Substitutions in a nanobody against holo-[acyl-carrier-protein] synthase

The starting design is a 115-residue nanobody (VHH) with no well-defined position on its target, the holo-[acyl-carrier-protein] synthase from Spirochaetota, so at first none of its residues can be assigned a partner. All structures and binding effects described here are computed, and none has been measured.

Target sequence, possibly one domain of the protein: MIEGIGIDVVNIIRIGKLSEAVKQRLFHPLELSDAASLAPGVQSEFLAGRFAAKEALGKALGTGLKGISLQEIWVERQADGSPLLCFCGRAQALVGSRKAMLSISHDQPVAVAVVLLQGGNDGSL

Starting nanobody: QVQLQESGGGLVQAGGSLRLSCAASGSISGNYVMTWYRQAPGKQREWVATMIRKSYIDYASSVEGRFTLSRDNAKNTVYLQMNSLKPEDTAVYYCNLRSGPAQYWGQGTQVTVSS

A model of the two together, with the target as the first chain:
């Protein structure tokens, strides 16, 4: 059962203008490390997609991300190239046992992310 | 398709150690995220530690320096070494695996730390 859907659109140039201190608050260290390994022209697009994913999650939850460090949410790339939305800490508590599906697309000047939350019944206590 | 089994819980004196195991059966392809949570009676489930990309590890501040997360690729098993245990570590410990859009949870293993 679908329990939530969220979409967010992020301006890539705005992400590129963020200070390093702000980036450290908005992104998981692995996301920043992954971005740093990319060509400079691609880094802002990459981070914009990750930020859009986090905002889209907040919309899918219906409550936003209040009380959550954005470092508790990150996106991994799976073997087939698709994004996997991941969480720890309080972010995981809010998502609970639900399955989070994520899609990200970029076309200058924006990145877009969609998050779908499905009820998770497998192995949940 | 994936099943998780926690083991290694038990009763231990404060200051003691335990090693929890989370064994995964079934096919797990690609990268996955393994997380330990714990839940004491009447409390919310609390995050303990997460392993990302089979190597990057984050710990909750309450356990950092006392707990160590590690893995055995050959057995698809993740271990939580818990040292310097305190009564407040008493809880049911659960492992969680994220692979693709799905989550898998184990049934939990009880850890009881007596003073």
């Amino acid at each position: 059962m679908i329990e939530g859907i969220g979409i967010d659109v992020v301006n890539i140039i705005r992400i590129g203008k963020l200070s390093e201190a702000v980036k450290q608050r908005l992104f998981h260290p692995l996301e920043l490390s992954d971005a740093a390994s990319l060509a400079p022209g691609v880094q802002s697009e990459f981070l914009a997609g990750r930020f859009a994913a986090k905002e889209a999650l907040g919309k899918a939850l219906g409550t936003g991300l209040k009380g959550i460090s954005l470092q508790e949410i990150w996106v991994e790339r799976q073997a087939d190239g698709s994004p996997l939305l991941c969480f720890c800490g309080r972010a995981q508590a809010l998502v609970g046992s639900r399955k989070a599906m994520l899609s990200i697309s970029h076309d200058q000047p924006v990145a877009v992310a969609v998050v779908l939350l499905q009820g998770g019944n497998d192995g949940s206590l | 398709q994936v099943q998780l089994q926690e083991s290694g819980g038990g009763l231990v004196q404060a200051g003691g150690s335990l090693r929890l195991s989370c064994a995964a059966s079934g096919s797990i392809s690609g990268n996955y995220v393994m997380t330990w949570y714990r839940q004491a009676p009447g409390k919310q489930r609390e995050w303990v530690a997460t392993m990302i990309r089979k190597s990057y590890i984050d710990y909750a501040s309450s356990v950092e320096g006392r707990f160590t997360l590690s893995r055995d690729n050959a057995k698809n098993t993740v271990y939580l070494q818990m040292n310097s245990l305190k009564p407040e570590d008493t809880a049911v410990y659960y492992c969680n695996l994220r692979s693709g859009p799905a989550q898998y949870w184990g049934q939990g293993t009880q850890v009881t730390v007596s003073s």

Residues are numbered sequentially along each chain, without a standard antibody scheme. Each mutant is built on, and compared with, the template, meaning the leading design at that point.

1. The first mutant changes aspartate 58 to serine in CDR2, removing a negative charge that has no known partner on the target. It is predicted to bind more weakly, and the template stays as it is. The mutant has no reliable placement either, so there are no contacts to explain the difference.

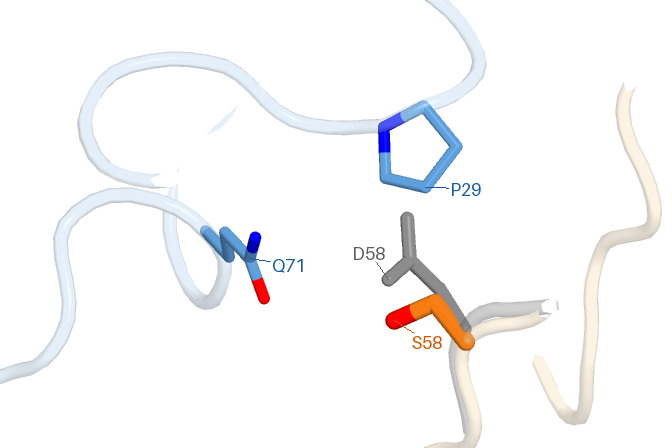
Aspartate 58 to serine near target Pro29 and Gln71, with the old side chain in gray, the new one in orange and target residues in blue, as in all the close-ups. Only one of the repeated predictions is pictured each time, with dashes for its possible hydrogen bonds; only those that persist from model to model count as bonds in the text.

2. Threonine 50 to phenylalanine in CDR2 is combined with serine 99 to histidine and glycine 100 to leucine in CDR3. None of the old residues has an established contact. The result is a predicted loss, and the substitutions are dropped. All three add bulk, but the nanobody still finds no definite site, and their effects cannot be separated.

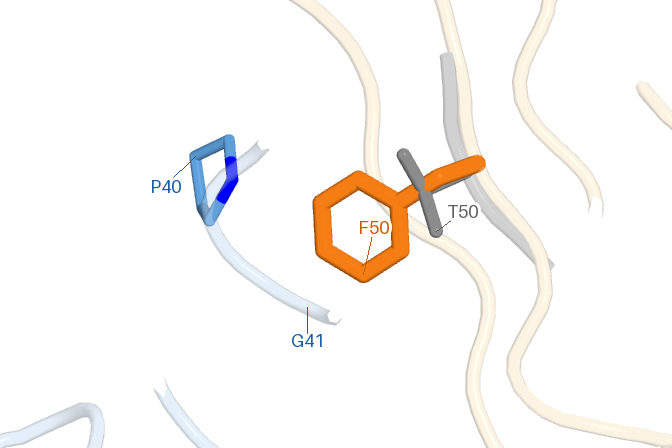
Threonine 50 to phenylalanine, with target Pro40 and Gly41.

3. This mutant carries threonine 50 to isoleucine alone, keeping the branched shape of this CDR2 residue while removing its hydroxyl. The substitution is predicted to impair binding and is not kept. Both larger, hydrophobic replacements have now appeared in weaker designs, which may point to a preference for something small or polar, though the placement is too uncertain to show why.

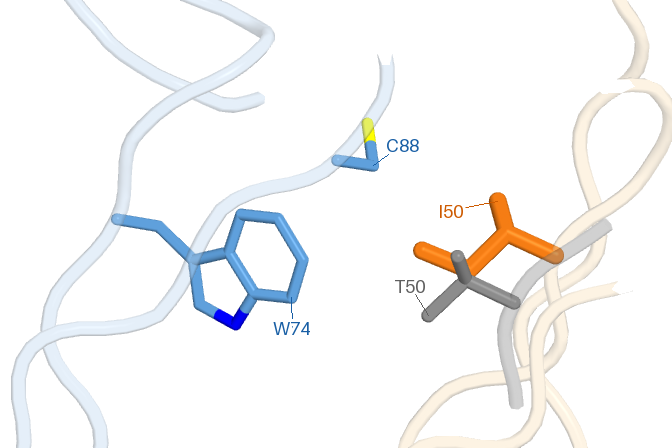
Threonine 50 to isoleucine, with target Trp74 and Cys88.

4. Tyrosine 56 to glycine removes an aromatic side chain from CDR2, again one without an assigned partner. This is predicted to be damaging, so the tyrosine stays. Glycine offers less surface and makes a loop more flexible, and either could matter, but the mutant yields no dependable contacts to check this against.

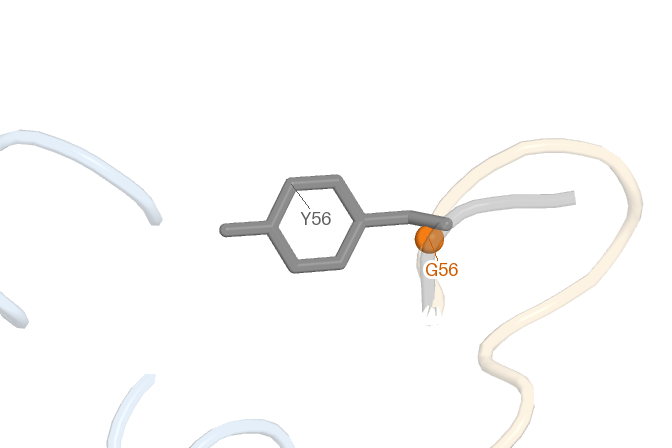
Tyrosine 56 to glycine, with no target residue close enough to be drawn.

5. In CDR3, the mutant changes proline 101 to asparagine. The proline has no defined contact with the target. There is a predicted gain, and this mutant becomes the template. The nanobody now settles on a recognizable site, with its Asn101 just brushing target Gln78 and Leu84. Such light contact hardly explains the result. More likely, removing the proline ring frees the backbone and lets CDR3 take a shape that suits the target's strands.

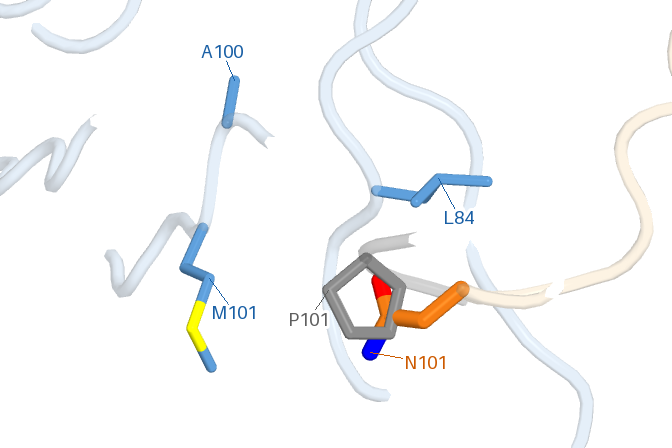
Proline 101 to asparagine, with target Leu84, Ala100 and Met101.

6. Serine 55 to aspartate and aspartate 58 to glycine together move a negative charge along CDR2. In the template, Ser55 has no lasting contact, while Asp58 hydrogen-bonds to target His28. The mutant is predicted to bind much more weakly and is discarded. Its position on the target becomes uncertain again. Losing the hydrogen bond, loosening the backbone or relocating the charge could each contribute.

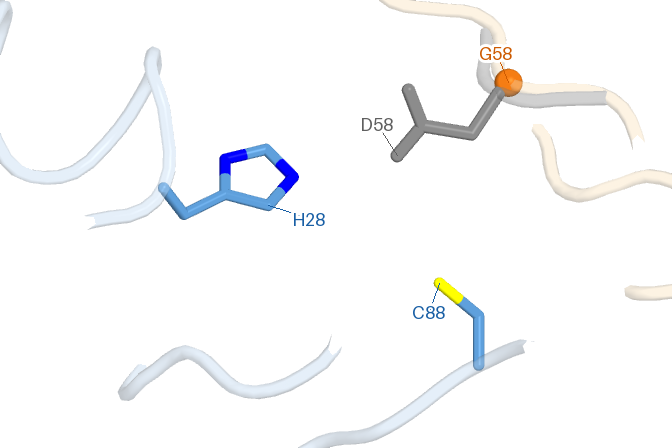
Aspartate 58 to glycine, superimposed on the template complex, with target His28 and Cys88.

7. Next comes isoleucine 52 to proline, at a CDR2 position that rests against target Leu30 and Trp74. The substitution is predicted to impair binding, and the template is unchanged. No clear binding mode remains. Proline probably covers this hydrophobic patch less well than isoleucine, and it may also distort the loop.

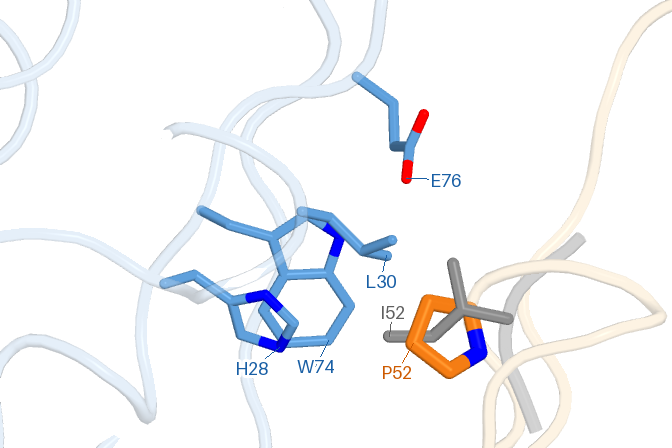
Isoleucine 52 to proline, with target His28, Leu30, Trp74 and Glu76.

8. Two CDR3 substitutions are paired, arginine 98 to tryptophan and glycine 100 to histidine. The nanobody's Arg98 hydrogen-bonds to the backbone of target Leu85, and its Gly100 grazes target Gln78 and Leu84. A large predicted loss follows, and neither is kept. The model can no longer place the nanobody with confidence. Rigid rings may be hard to fit so close to the target's strands, although either substitution could be responsible.

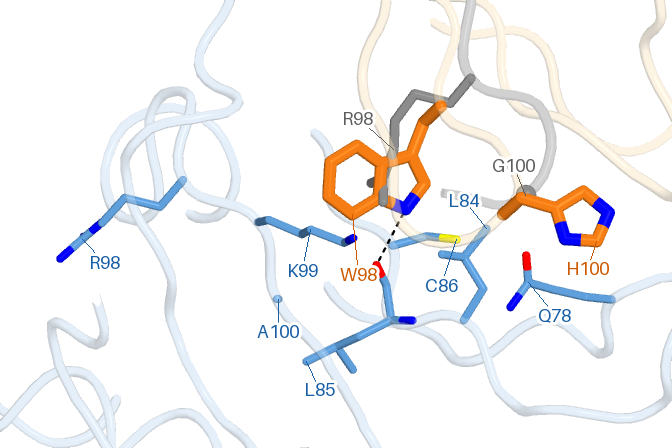
Arginine 98 to tryptophan and glycine 100 to histidine, with target Gln78, Leu84, Leu85, Cys86, Arg98, Lys99 and Ala100.

9. This mutant combines methionine 34 to leucine in CDR1 with arginine 98 to glutamine in CDR3. Met34 makes no consistent contact, while the nanobody's Arg98 has its hydrogen bond to the target's Leu85 backbone. The pair is predicted to improve binding greatly and gives the new template. Gln98 keeps that bond and also lies against target Cys86, while Leu34 stays out of the interface. Elsewhere, the nanobody's Val33 meets target Cys86, its Gln103 hydrogen-bonds to target Gln92, and its framework Tyr37 trades contact with Gln92 for a hydrogen bond to the target's Gly89 backbone. Nanobody Arg45 leaves target Leu125, and the bond from Asp58 to target His28 disappears, so that bond seems dispensable. A shorter, neutral glutamine may let the nanobody sit more snugly, but Leu34 could also be helping from within the fold.

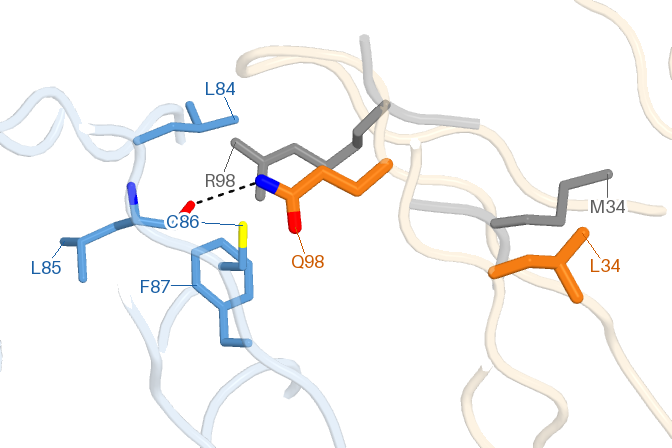
Arginine 98 to glutamine and methionine 34 to leucine, with target Leu84, Leu85, Cys86 and Phe87.

10. The substitutions here are asparagine 31 to threonine in CDR1, and glycine 100 to asparagine and alanine 102 to asparagine in CDR3. Of the old residues, only Gly100 reaches the target, lightly, at Gln78 and Leu84. The combination is predicted to be advantageous and becomes the template. Thr31 now sits against target Glu76 and hydrogen-bonds to the backbone of target Arg77. Asn100 keeps the light contacts of the glycine, and both new asparagines skim target Lys99. The nanobody's Tyr37, Thr50 and Ile52 pick up target Gln92, Trp74 and Glu76, respectively, while its Gln98 lets go of Cys86. Thr31 has the most substantial new contacts and is a plausible contributor, but it is not tested alone.

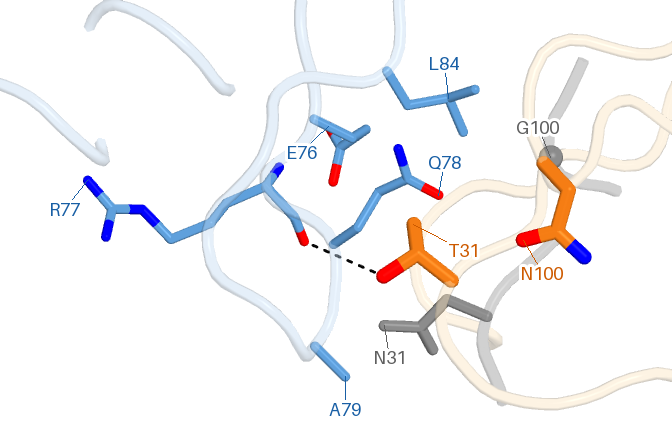
Asparagine 31 to threonine and glycine 100 to asparagine, with target Glu76, Arg77, Gln78, Ala79 and Leu84.

11. Isoleucine 52 to leucine and arginine 53 to histidine in CDR2 come with asparagine 101 to arginine in CDR3. Ile52 touches target Leu30, Trp74 and Glu76. Arg53 lies along target Leu30 and Glu76 and forms salt bridges with target Asp34 and Glu76. Asn101 now nestles against target Lys99 and Met101. The mutant is predicted to bind far more weakly and is set aside. It has no settled position. Histidine is shorter than arginine and mostly uncharged, so it is unlikely to maintain the salt bridges, and the new arginine may be repelled by target Lys99. The leucine could contribute too.

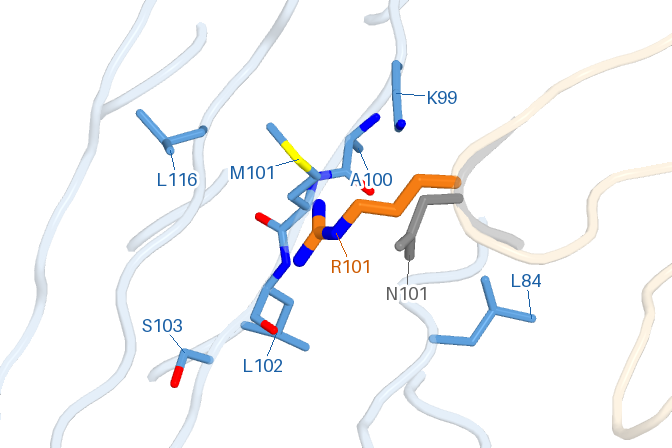
Asparagine 101 to arginine, superimposed on the template complex, with target Leu84, Lys99, Ala100, Met101, Leu102, Ser103 and Leu116.

12. The only substitution is glutamine 103 to isoleucine in CDR3. The glutamine rests on target Phe87 and hydrogen-bonds to target Gln92 and to the backbone of target Gly96 and Arg98. This is predicted to be very damaging, and the glutamine is retained. Ile103 has only a glancing contact with target Arg98. The nanobody's Thr31 gains target Leu84, but its Thr50, Ile52 and Gln98 lose target Trp74, Glu76 and Phe87, respectively. An isoleucine side chain cannot hydrogen-bond, and the distant losses suggest that the glutamine's amide helps hold the whole nanobody in place.

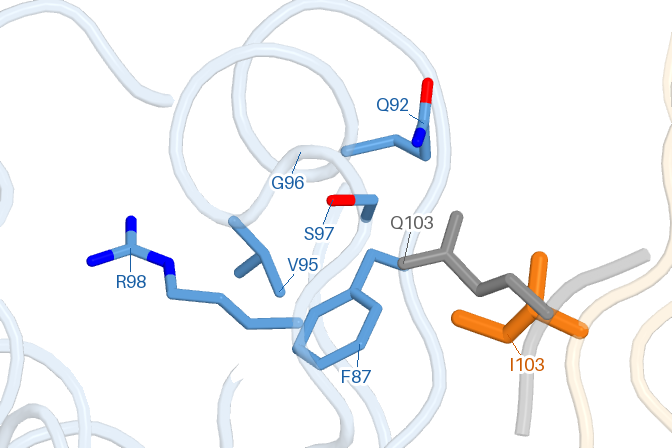
Glutamine 103 to isoleucine, with target Phe87, Gln92, Val95, Gly96, Ser97 and Arg98.

13. Arginine 53 to tyrosine and tyrosine 56 to tryptophan in CDR2 are joined by glutamine 103 to isoleucine. In the template, Arg53 pairs with target Asp34 and Glu76, Tyr56 leans on target His28 and Leu30, and Gln103 makes the hydrogen bonds just described. The predicted loss is large, and the template stands. The nanobody's placement is no longer dependable. Ile103 already causes a large predicted loss alone, and removing the charge at 53 probably does not help, so little can be concluded about Trp56.

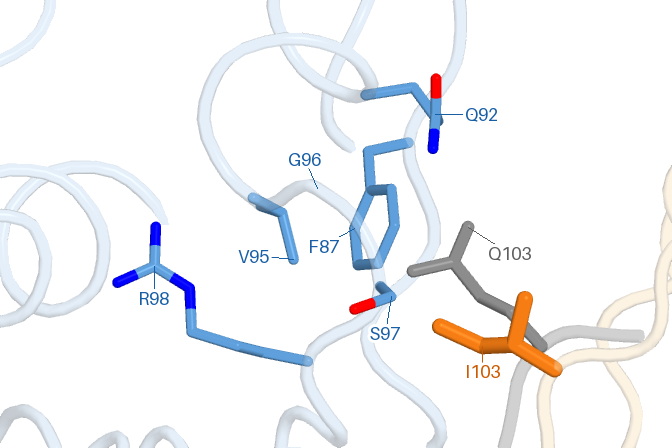
Glutamine 103 to isoleucine, superimposed on the template complex, with target Phe87, Gln92, Val95, Gly96, Ser97 and Arg98.

14. This mutant pairs threonine 31 to isoleucine in CDR1 with isoleucine 52 to leucine in CDR2. Both old residues touch target Glu76. Thr31 also bonds to the target's Arg77 backbone, and Ile52 covers target Leu30 and Trp74. The pair is predicted to impair binding severely and is not carried forward. Ile31 contacts target Glu76 and Leu84 but lacks the hydrogen bond. Leu52 keeps Leu30 and Trp74 but misses Glu76. The nanobody's Thr50 also loses target Trp74, and its Arg53 no longer lies closely along Glu76. The missing hydroxyl, the altered branching or both may loosen the fit around this strand.

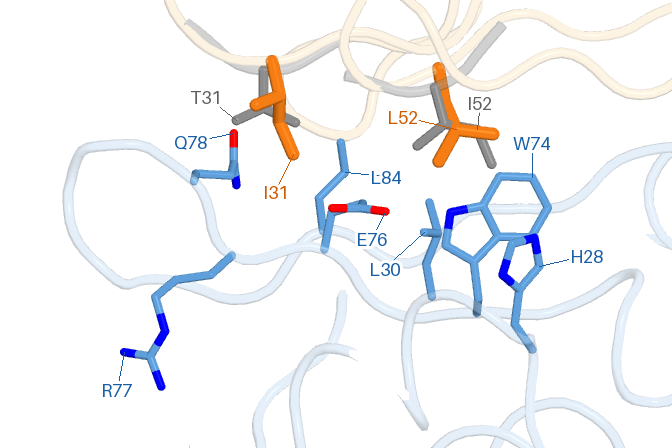
Isoleucine 52 to leucine and threonine 31 to isoleucine, with target His28, Leu30, Trp74, Glu76, Arg77, Gln78 and Leu84.

15. Lysine 54 to tyrosine and tyrosine 56 to lysine swap two CDR2 residues, while glutamine 98 to arginine restores an original CDR3 residue. Lys54 has no regular partner, and Tyr56 sits against target His28 and Leu30. In this template, Gln98 contacts target Phe87 and hydrogen-bonds to its backbone. The mutant is predicted to bind much more weakly, so nothing is adopted. Its binding mode is unresolved. The result fits a preference for a ring at 56 and glutamine at 98, in line with mutants 4 and 9, without isolating either.

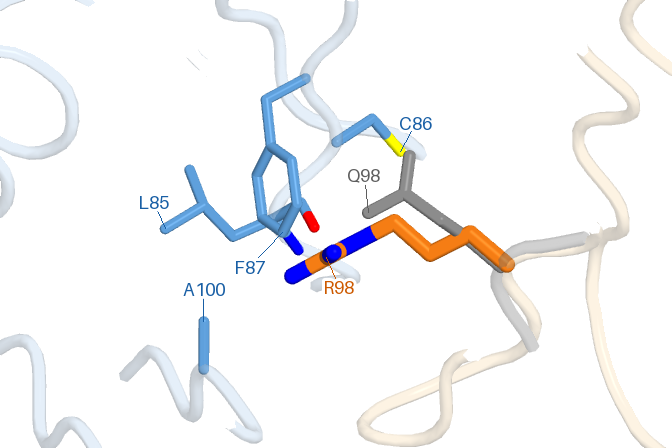
Glutamine 98 to arginine, superimposed on the template complex, with target Leu85, Cys86, Phe87 and Ala100.

16. Arginine 53 to serine shortens the CDR2 side chain that runs along target Leu30 and forms salt bridges with target Asp34 and Glu76. There is a large predicted loss, and the arginine stays. Ser53 makes no lasting contact. The nanobody's framework Trp47 also loses target Cys88, and its Thr50 loses target Trp74. This single substitution suggests that the position needs the reach and positive charge of arginine, which histidine and tyrosine would also fail to supply.

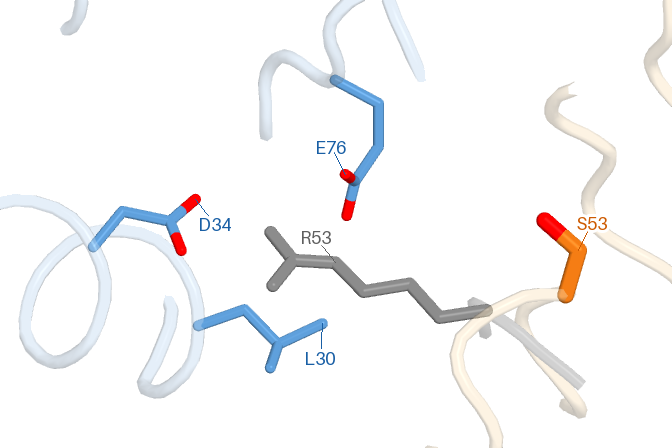
Arginine 53 to serine, with target Leu30, Asp34 and Glu76.

The best design overall is mutant 10, which carries Thr31, Leu34, Gln98, Asn100, Asn101 and Asn102 from mutants 5, 9 and 10. It is predicted to bind far more tightly than the starting design, and its interface is modelled with confidence.

Final nanobody: QVQLQESGGGLVQAGGSLRLSCAASGSISGTYVLTWYRQAPGKQREWVATMIRKSYIDYASSVEGRFTLSRDNAKNTVYLQMNSLKPEDTAVYYCNLQSNNNQYWGQGTQVTVSS

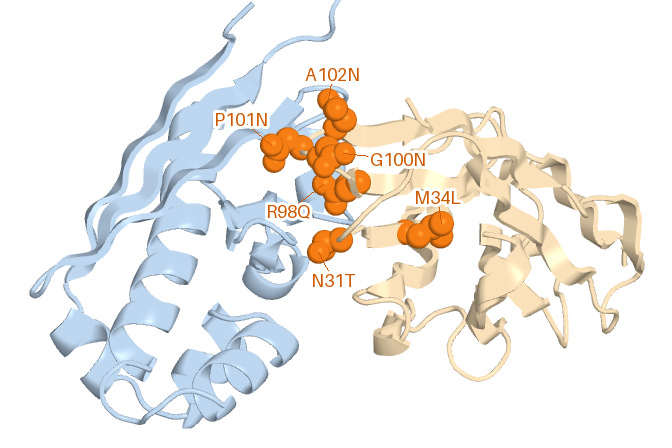
The whole final complex, with the target in pale blue, the nanobody in pale orange and side chains that differ from the start as orange spheres.

For this target, the predictions favor a binder that lies across the strands bearing Trp74, Glu76 and Leu84 to Phe87, with an anchor on either side. One anchor is nanobody Arg53, long and positive, reaching target Asp34 and Glu76. The other is nanobody Gln103, whose amide suits target Gln92 and the backbone at Gly96 and Arg98. Single substitutions support both.

Around these, the predictions favor a branched hydrophobic Ile52 and an aromatic Tyr56 over the target patch formed by His28, Leu30 and Trp74, with the nanobody's Val33 and small Thr50 also against Trp74. Neutral polar residues suit the target's exposed backbone: nanobody Thr31 at Arg77 and Gln98 at Phe87, though both preferences rest on combined substitutions. Nanobody Asn101 fits beside target Lys99 and Met101, and framework Tyr37, Trp47 and Trp105, never varied, cover target Cys88, Gly89 and Gln92.

The predictions argue against proline at nanobody positions 52 and 101, glycine at 56, larger hydrophobic residues at 50, and loss of the charge at 53 or the amide at 103. More tentatively, they disfavor bulky rings at 98 and 100, arginine at 98 or 101, and trading the hydroxyl at 31 for extra hydrophobic surface.